Interviewer: Which surface of the target, a RimJ/RimL family protein N-acetyltransferase from Chitinibacteraceae, does this 91-residue minibinder cover?

Target: MIPSLATPRLTLNAFTPADGPRVEHLAGAFEIADTTLSIPHPYPAGAAVEWIAGHADAWAGQRQLCLAIRLRDSGELIGACGYPQLQMGHQAEIGFWIGAPYWGQGYATEAAQALVDHAFATLDLRRVHAWHLARNPASGRVQQKIGLQPEGMRRQHVVKWEKAENVVMYGLLREEWLALRASR

Starting binder: MSESERRLQELLERLLERMPPEDRRRMYRIFEKNDISILEFVKIFMQVYQANANGPSGFFGYGFRLNLDEETKEIYRELKREVREFRRRRQ

This is the structural model for those sequences.
């Protein structure tokens, strides 16, 4: 069963097929595709439903966790988050996007913090990691706010829209997370 | 269908056959739902290919699995060349 996580303003839980059109609308904005690596642009009709259909198997197979980010009060879907890569017993990559109308309100930080806490407290992992395109420094600020430490830049590490892009890497170890939690 | 479109279709079909059957069926469902040209379907596939080539780096990947062995990479290079030639002829 895909987990459900709660924060002061958010519910992070499984997508349903009914979410497909909302995902396509929010993630179909150029600003979302431009700052992520693998969201299609244009976003094809039906592609979100097909993506959602794979989530249960990915979690059961311990490969990925995919959660909808919903406003707690309204239930409105505003983004996605989770572990794009999960290595149970070792580490998880953290990933997220927030629909452009909802930017600047701390939702990304709030969701990402919940995922980090779940990775360490519930899954008992050794580390979490994240990365962003070098040209997307806002993602870097989120990583730093939740305690991830810089691990360097990989030059021309990925290809996006036929252009090689630099990526900035971040990580956090369980011992570091425990120390951060003790001081909260 | 033009000779160029037929060539694109043949290359795309070879690449789709290298996907797990369930994933291949999901790709075809997207194609059918969008009522799009072979070139547009190829462009969708190219984004799937690039997501797999970039590794476990993107969240909200398409969930489509593609083993990027040397044979698959060679077919993909042919596909890219044919797309460029197709676009050139339309200029």
């Amino acid at each position: 069963m895909i987990p459900s996580l709660a924060t002061p303003r958010l519910t992070l839980n499984a997508f349903t097929p009914a979410d497909g059109p909302r995902v396509e609308h929010l993630a179909g904005a150029f600003e979302i595709a431009d700052t992520t690596l693998s969201i299609p642009h244009p976003y094809p009709a039906g592609a979100a439903v097909e993506w959602i259909a794979g989530h249960a198997d990915a979690w059961a197979g311990q490969r990925q966790l995919c959660l909808a980010i919903r406003l707690r009060d309204s239930g409105e879907l505003i983004g996605a988050c989770g572990y794009p890569q999960l290595q149970m017993g070792h580490q998880a990559e953290i990933g997220f996007w927030i629909g452009a109308p909802y930017w600047g309100q701390g939702y990304a930080t709030e969701a990402a913090q919940a995922l980090v806490d779940h990775a360490f407290a519930t899954l008992d992992l050794r580390r979490v990691h994240a990365w962003h395109l070098a040209r997307n420094p806002a993602s870097g600020r989120v990583q730093q706010k939740i305690g991830l430490q810089p691990e360097g830049m990989r030059r021309q590490h990925v290809v996006k829209w036929e252009k090689a892009e630099n990526v900035v890497m971040y990580g956090l170890l369980r011992e570091e997370w425990l120390a951060l939690r003790a001081s909260r | 269908m033009s000779e160029s479109e037929r060539r694109l279709q043949e290359l795309l079909e070879r690449l789709l056959e290298r996907m797990p059957p369930e994933d291949r069926r999901r790709m075809y469902r997207i194609f059918e739902k969008n009522d799009i040209s072979i070139l547009e379907f190829v462009k969708i596939f190219m984004q799937v290919y690039q997501a797999n080539a970039n590794g476990p780096s993107g969240f909200f990947g398409y969930g489509f699995r593609l083993n990027l062995d040397e044979e698959t990479k060679e077919i993909y290079r042919e596909l890219k060349r044919e797309v460029r030639e197709f676009r050139r002829r339309r200029q």

Designer: Binder helix 2 lies along the target's P44 to E50, while helix 3 reaches the preceding target loop and V159. A binder loop sets F59 and F60 against the target's strands. All structures and binding changes here are computed, not measured.

Interviewer: With the starting binder as the reference, what does N34A+P56I+F60I do?

Designer: Predicted affinity is essentially unchanged, so the reference stays. Alanine loses a hydrogen bond to target A45, while I56 moves onto target L37 and W131. I60 keeps target W97 and trades I39 and W51 for P84 and G95. Gains and losses may cancel.

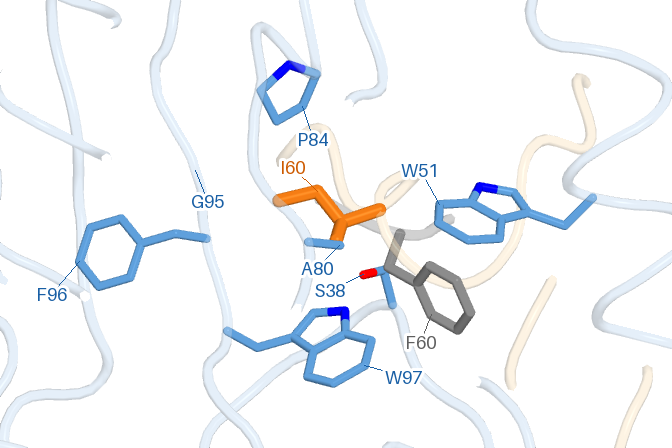
F60I near target W51, P84 and W97, with the old side chain gray, the new orange and target residues blue. In every panel, a dashed line is a polar contact in that particular model; only those that persist from model to model count as bonds in the text.

Interviewer: And I30A+F60W?

Designer: Predicted affinity decreases. Alanine no longer reaches target P44. Tryptophan makes a backbone hydrogen bond to target W51 but loses phenylalanine's packing, perhaps because it is too bulky.

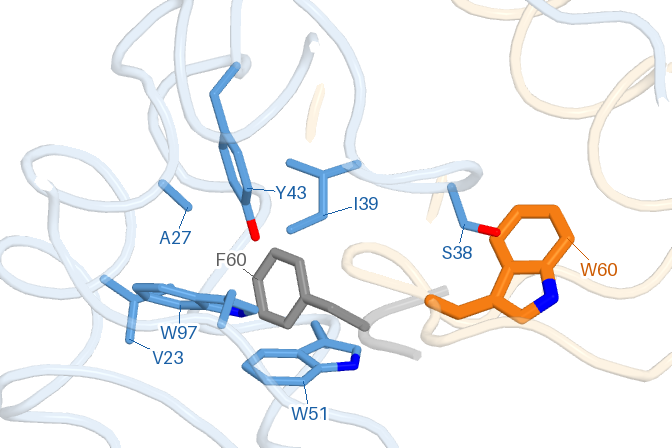
F60W beside target I39, W51 and W97.

Interviewer: What about G58L+F60R?

Designer: This mutant decreases predicted affinity. Leucine finds no lasting partner, and arginine leaves target I39, W51 and W97. That hydrophobic patch probably suits a charge poorly.

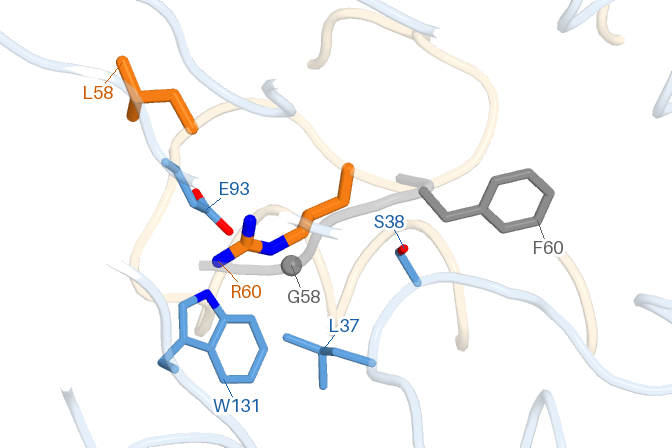
G58L+F60R near target S38 and E93, with the old binder overlaid on the new pose.

Interviewer: How does N34W+N54F fare?

Designer: Predicted affinity decreases sharply. The mutant cannot be placed reliably, so its contacts are unknown. The original asparagines hydrogen-bond to the target backbone at A45 and V159, a job large aromatic rings are unlikely to take over.

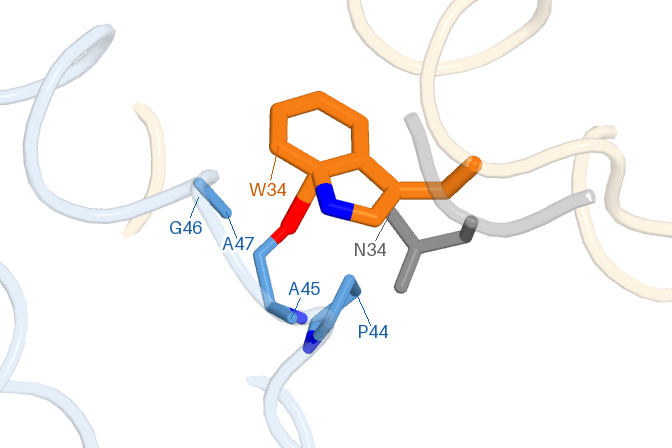
N34W beside target P44 and A45.

Interviewer: What happens with I44L+Y62L?

Designer: Predicted affinity increases, making this the reference. In helix 3, L44 still rests on target P44. In the binder loop, L62 keeps target P40 and adds Y43, P44 and A47. Leucine may fit this largely nonpolar surface better than tyrosine, though either mutation could be responsible.

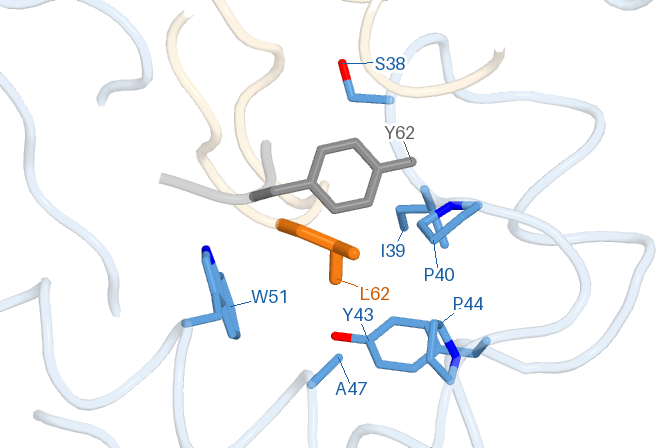
Y62L among target P40, Y43, P44 and A47.

Interviewer: And Q47F+A51E+L62Q?

Designer: There is a large decrease in predicted affinity. Phenylalanine cannot keep glutamine's hydrogen bond to target H41, and the binder's polar E51 and Q62 lose their predecessors' packing. The pose shifts, and helix 3 lets go of target V158 and V159.

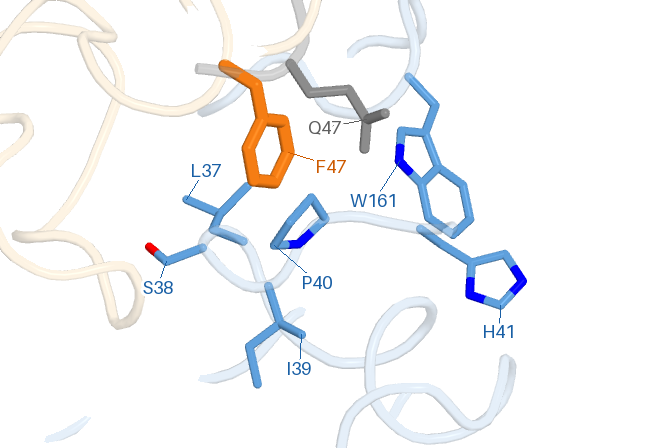
Q47F near target S38, I39, P40 and H41.

Interviewer: What does N34Q+G61N do?

Designer: It decreases predicted affinity. Glutamine keeps the bond to target A45, but binder positions 30 and 34 both come off target P44. Asparagine's new packing against target S38 apparently does not compensate.

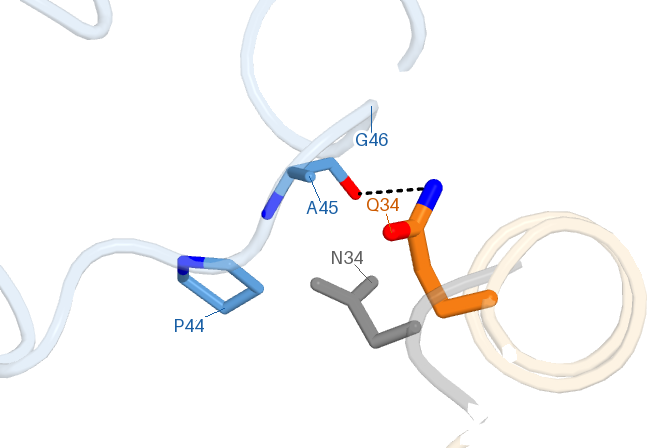
N34Q beside target P44, A45 and G46.

Interviewer: How about R26K+P56G?

Designer: Predicted affinity increases, and this mutant becomes the reference. Lysine in helix 2 stays against the target's acidic E50, while glycine gives up target Q85. Binder L62 loses some packing but gains a backbone-to-backbone hydrogen bond with target S38. Removing the rigid proline may let the loop settle, although the two mutations are not separated.

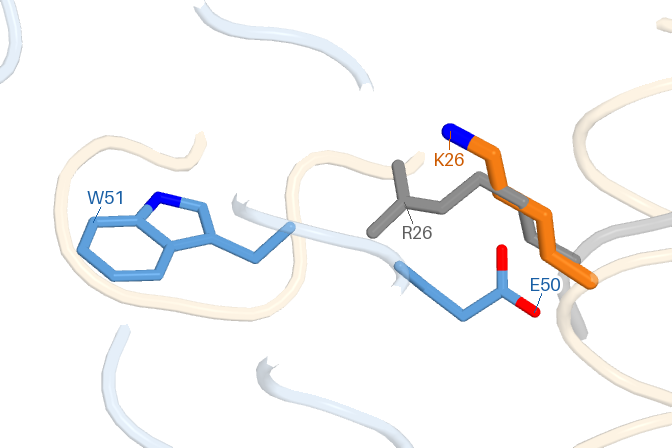
R26K beside target E50 and W51.

Interviewer: And S4A+R77E?

Designer: Predicted affinity holds about level, and the reference stays. These positions, in binder helices 1 and 4, have no lasting contact with the target before or after.

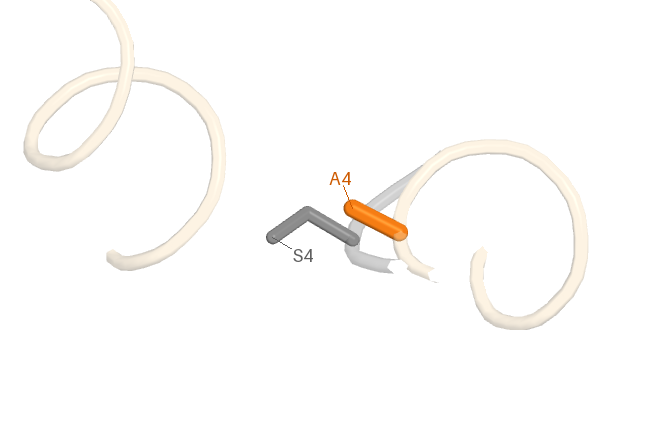
S4A, with no target residue close enough to draw.

Interviewer: What comes of N34S+G61N+L62D?

Designer: Together they decrease predicted affinity. Serine seems too short to keep the bond to target A45. Asparagine meets target S38, but aspartate turns to target Q64, abandoning both P40 and the backbone bond with S38.

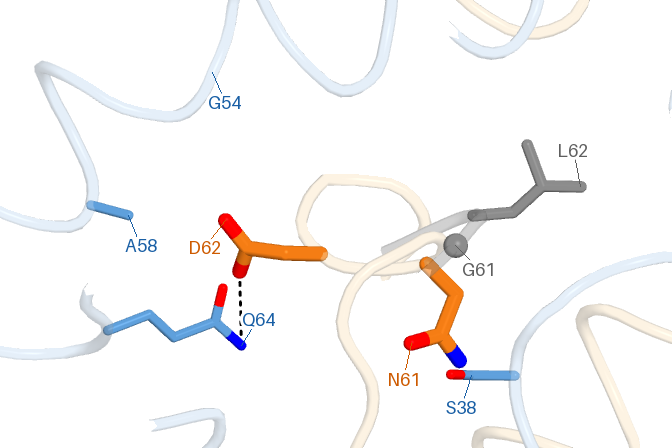
G61N+L62D near target S38 and Q64, with the old binder overlaid on the new pose.

Interviewer: What about S57E+F60V?

Designer: Predicted affinity decreases. Glutamate loses serine's hydrogen bonds to target Q64 and P84. Valine drops out of the pocket around target I39, F96 and W97, probably lacking the reach to fill it.

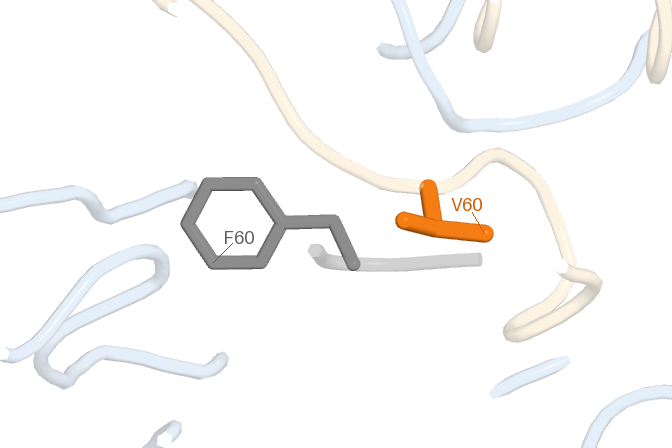
F60V, with the old binder overlaid on the new pose and no target residue close enough to draw.

Interviewer: How does I36M+S57G+F86Y fare?

Designer: An increase in predicted affinity makes it the reference. Methionine, in the loop after binder helix 2, adds packing against target P44. Glycine sheds serine's hydrogen bonds, so those appear dispensable, and Y86 in helix 4 stays off the target. The added hydrophobic contact or a freer loop could explain the gain.

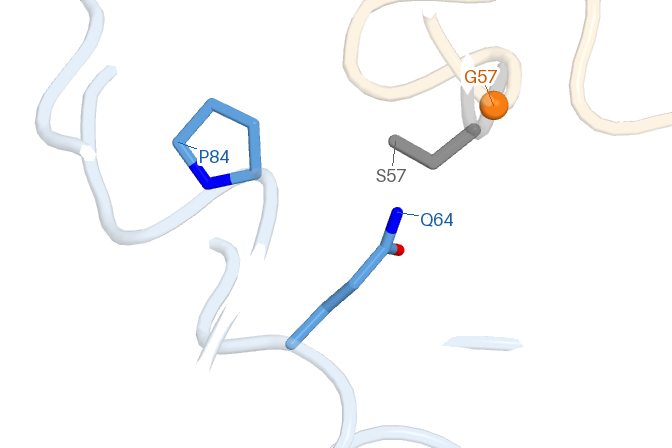
S57G near target Q64 and P84.

Interviewer: And Q50N+F59L?

Designer: The pair decreases predicted affinity. The shorter asparagine loses target V159. Leucine moves from the target's C66 and C81 to P84 over to T36 and G95, and the binder loop loses its backbone bonds to target S38.

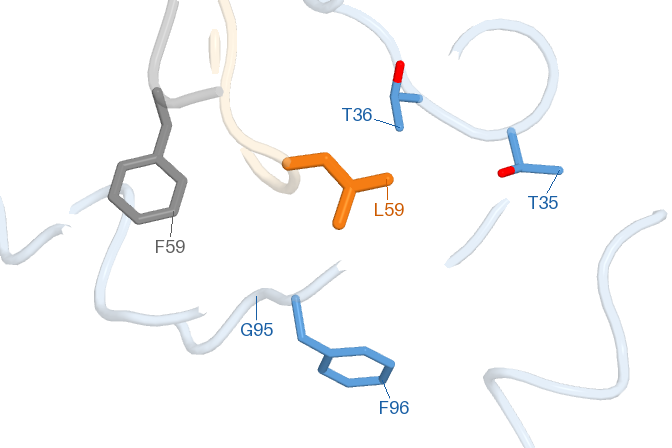
F59L near target T36 and G95, with the old binder overlaid on the new pose.

Interviewer: What does F60A+L62R do?

Designer: Predicted affinity decreases. Alanine keeps the backbone bond to target S38 but vacates the hydrophobic pocket, and arginine loses target S38 and P40. Both changes remove nonpolar packing, a likely cause.

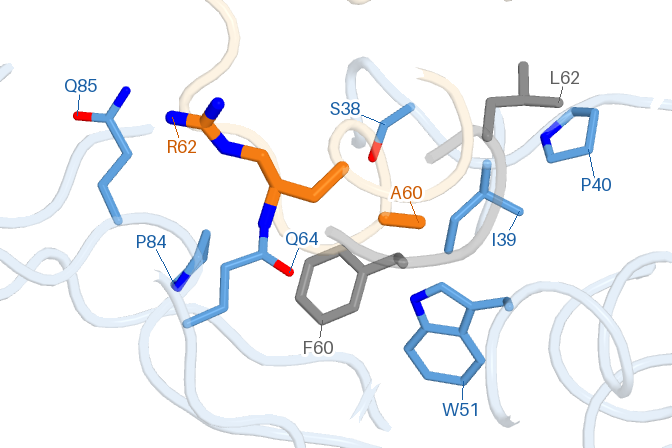
F60A+L62R near target S38, I39, P40 and Q64.

Interviewer: How about M36H+Q50I?

Designer: Predicted affinity decreases steeply. Histidine loses methionine's contact with target P44, and isoleucine only grazes target V159. Longer, flexible side chains may reach better, though these losses hardly explain so large a change.

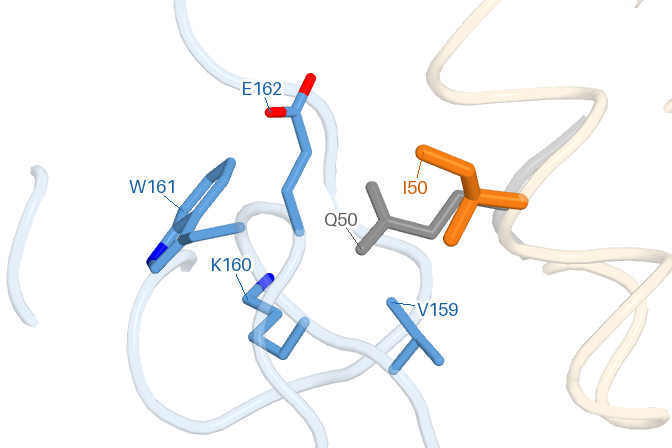
Q50I beside target V159 and W161.

Interviewer: And K33E+L44V+F59L?

Designer: This mutant greatly decreases predicted affinity. Glutamate pulls away from target A45 and G46, and valine scarcely reaches target P44. Leucine retains only part of phenylalanine's packing and loses its backbone bonds. The losses may add up.

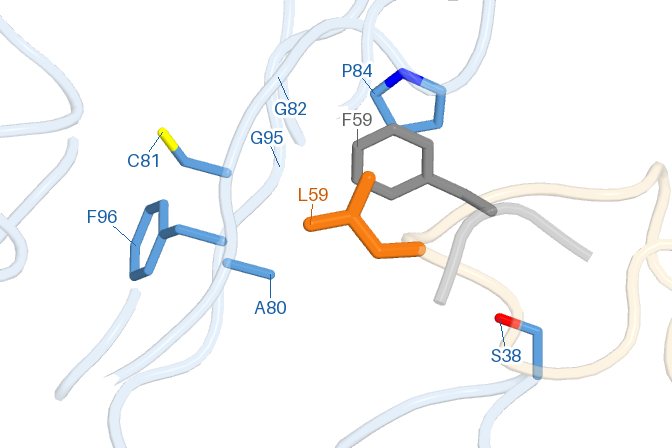
F59L near target C81, G82 and P84.

Interviewer: Which design comes out best overall?

Designer: The one carrying R26K+I36M+I44L+P56G+S57G+Y62L+F86Y. Its predicted affinity is far above that of the start, and its interface is modelled with confidence.

Final binder: MSESERRLQELLERLLERMPPEDRRKMYRIFEKNDMSILEFVKLFMQVYQANANGGGGFFGLGFRLNLDEETKEIYRELKREVREYRRRRQ

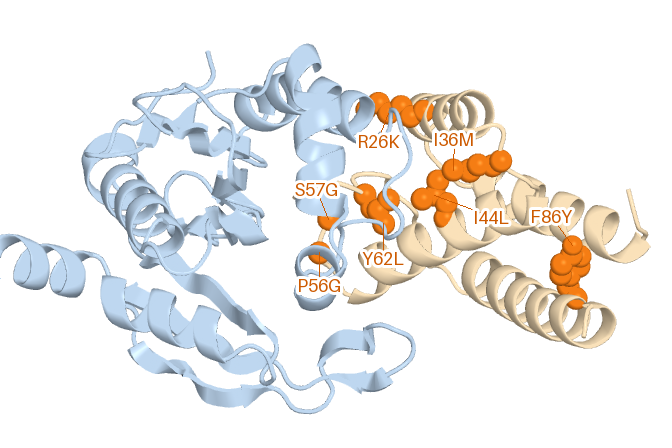
The final complex, with the target pale blue, the binder pale orange and side chains that differ from the start as orange spheres.

Interviewer: So what does this target want from a binder?

Designer: The predictions favor a hydrophobic binder loop, with F59 against target C66 and C81 to P84, F60 in the pocket by target I39 and W97, and L62 on target P40. Glycines at binder 56 and 57 may help that loop's backbone bond to target S38.

They also favor surrounding target P44 with the binder's nonpolar I30, M36 and L44. Binder amides N34, Q47 and N54 bond to the target backbone, Q50 reaches target V159, and K33 lies over target A45 and G46. Positive side chains at binder 26 and 29 face target E50.

They disfavor charged, small or oversized residues at binder 60, although isoleucine appears tolerated. Glutamine or a charge at 62, bulky rings at 34 and 54, and shorter side chains at 44, 50 and 59 also accompany lower predicted affinity. Every mutant combines mutations, so each preference remains an inference.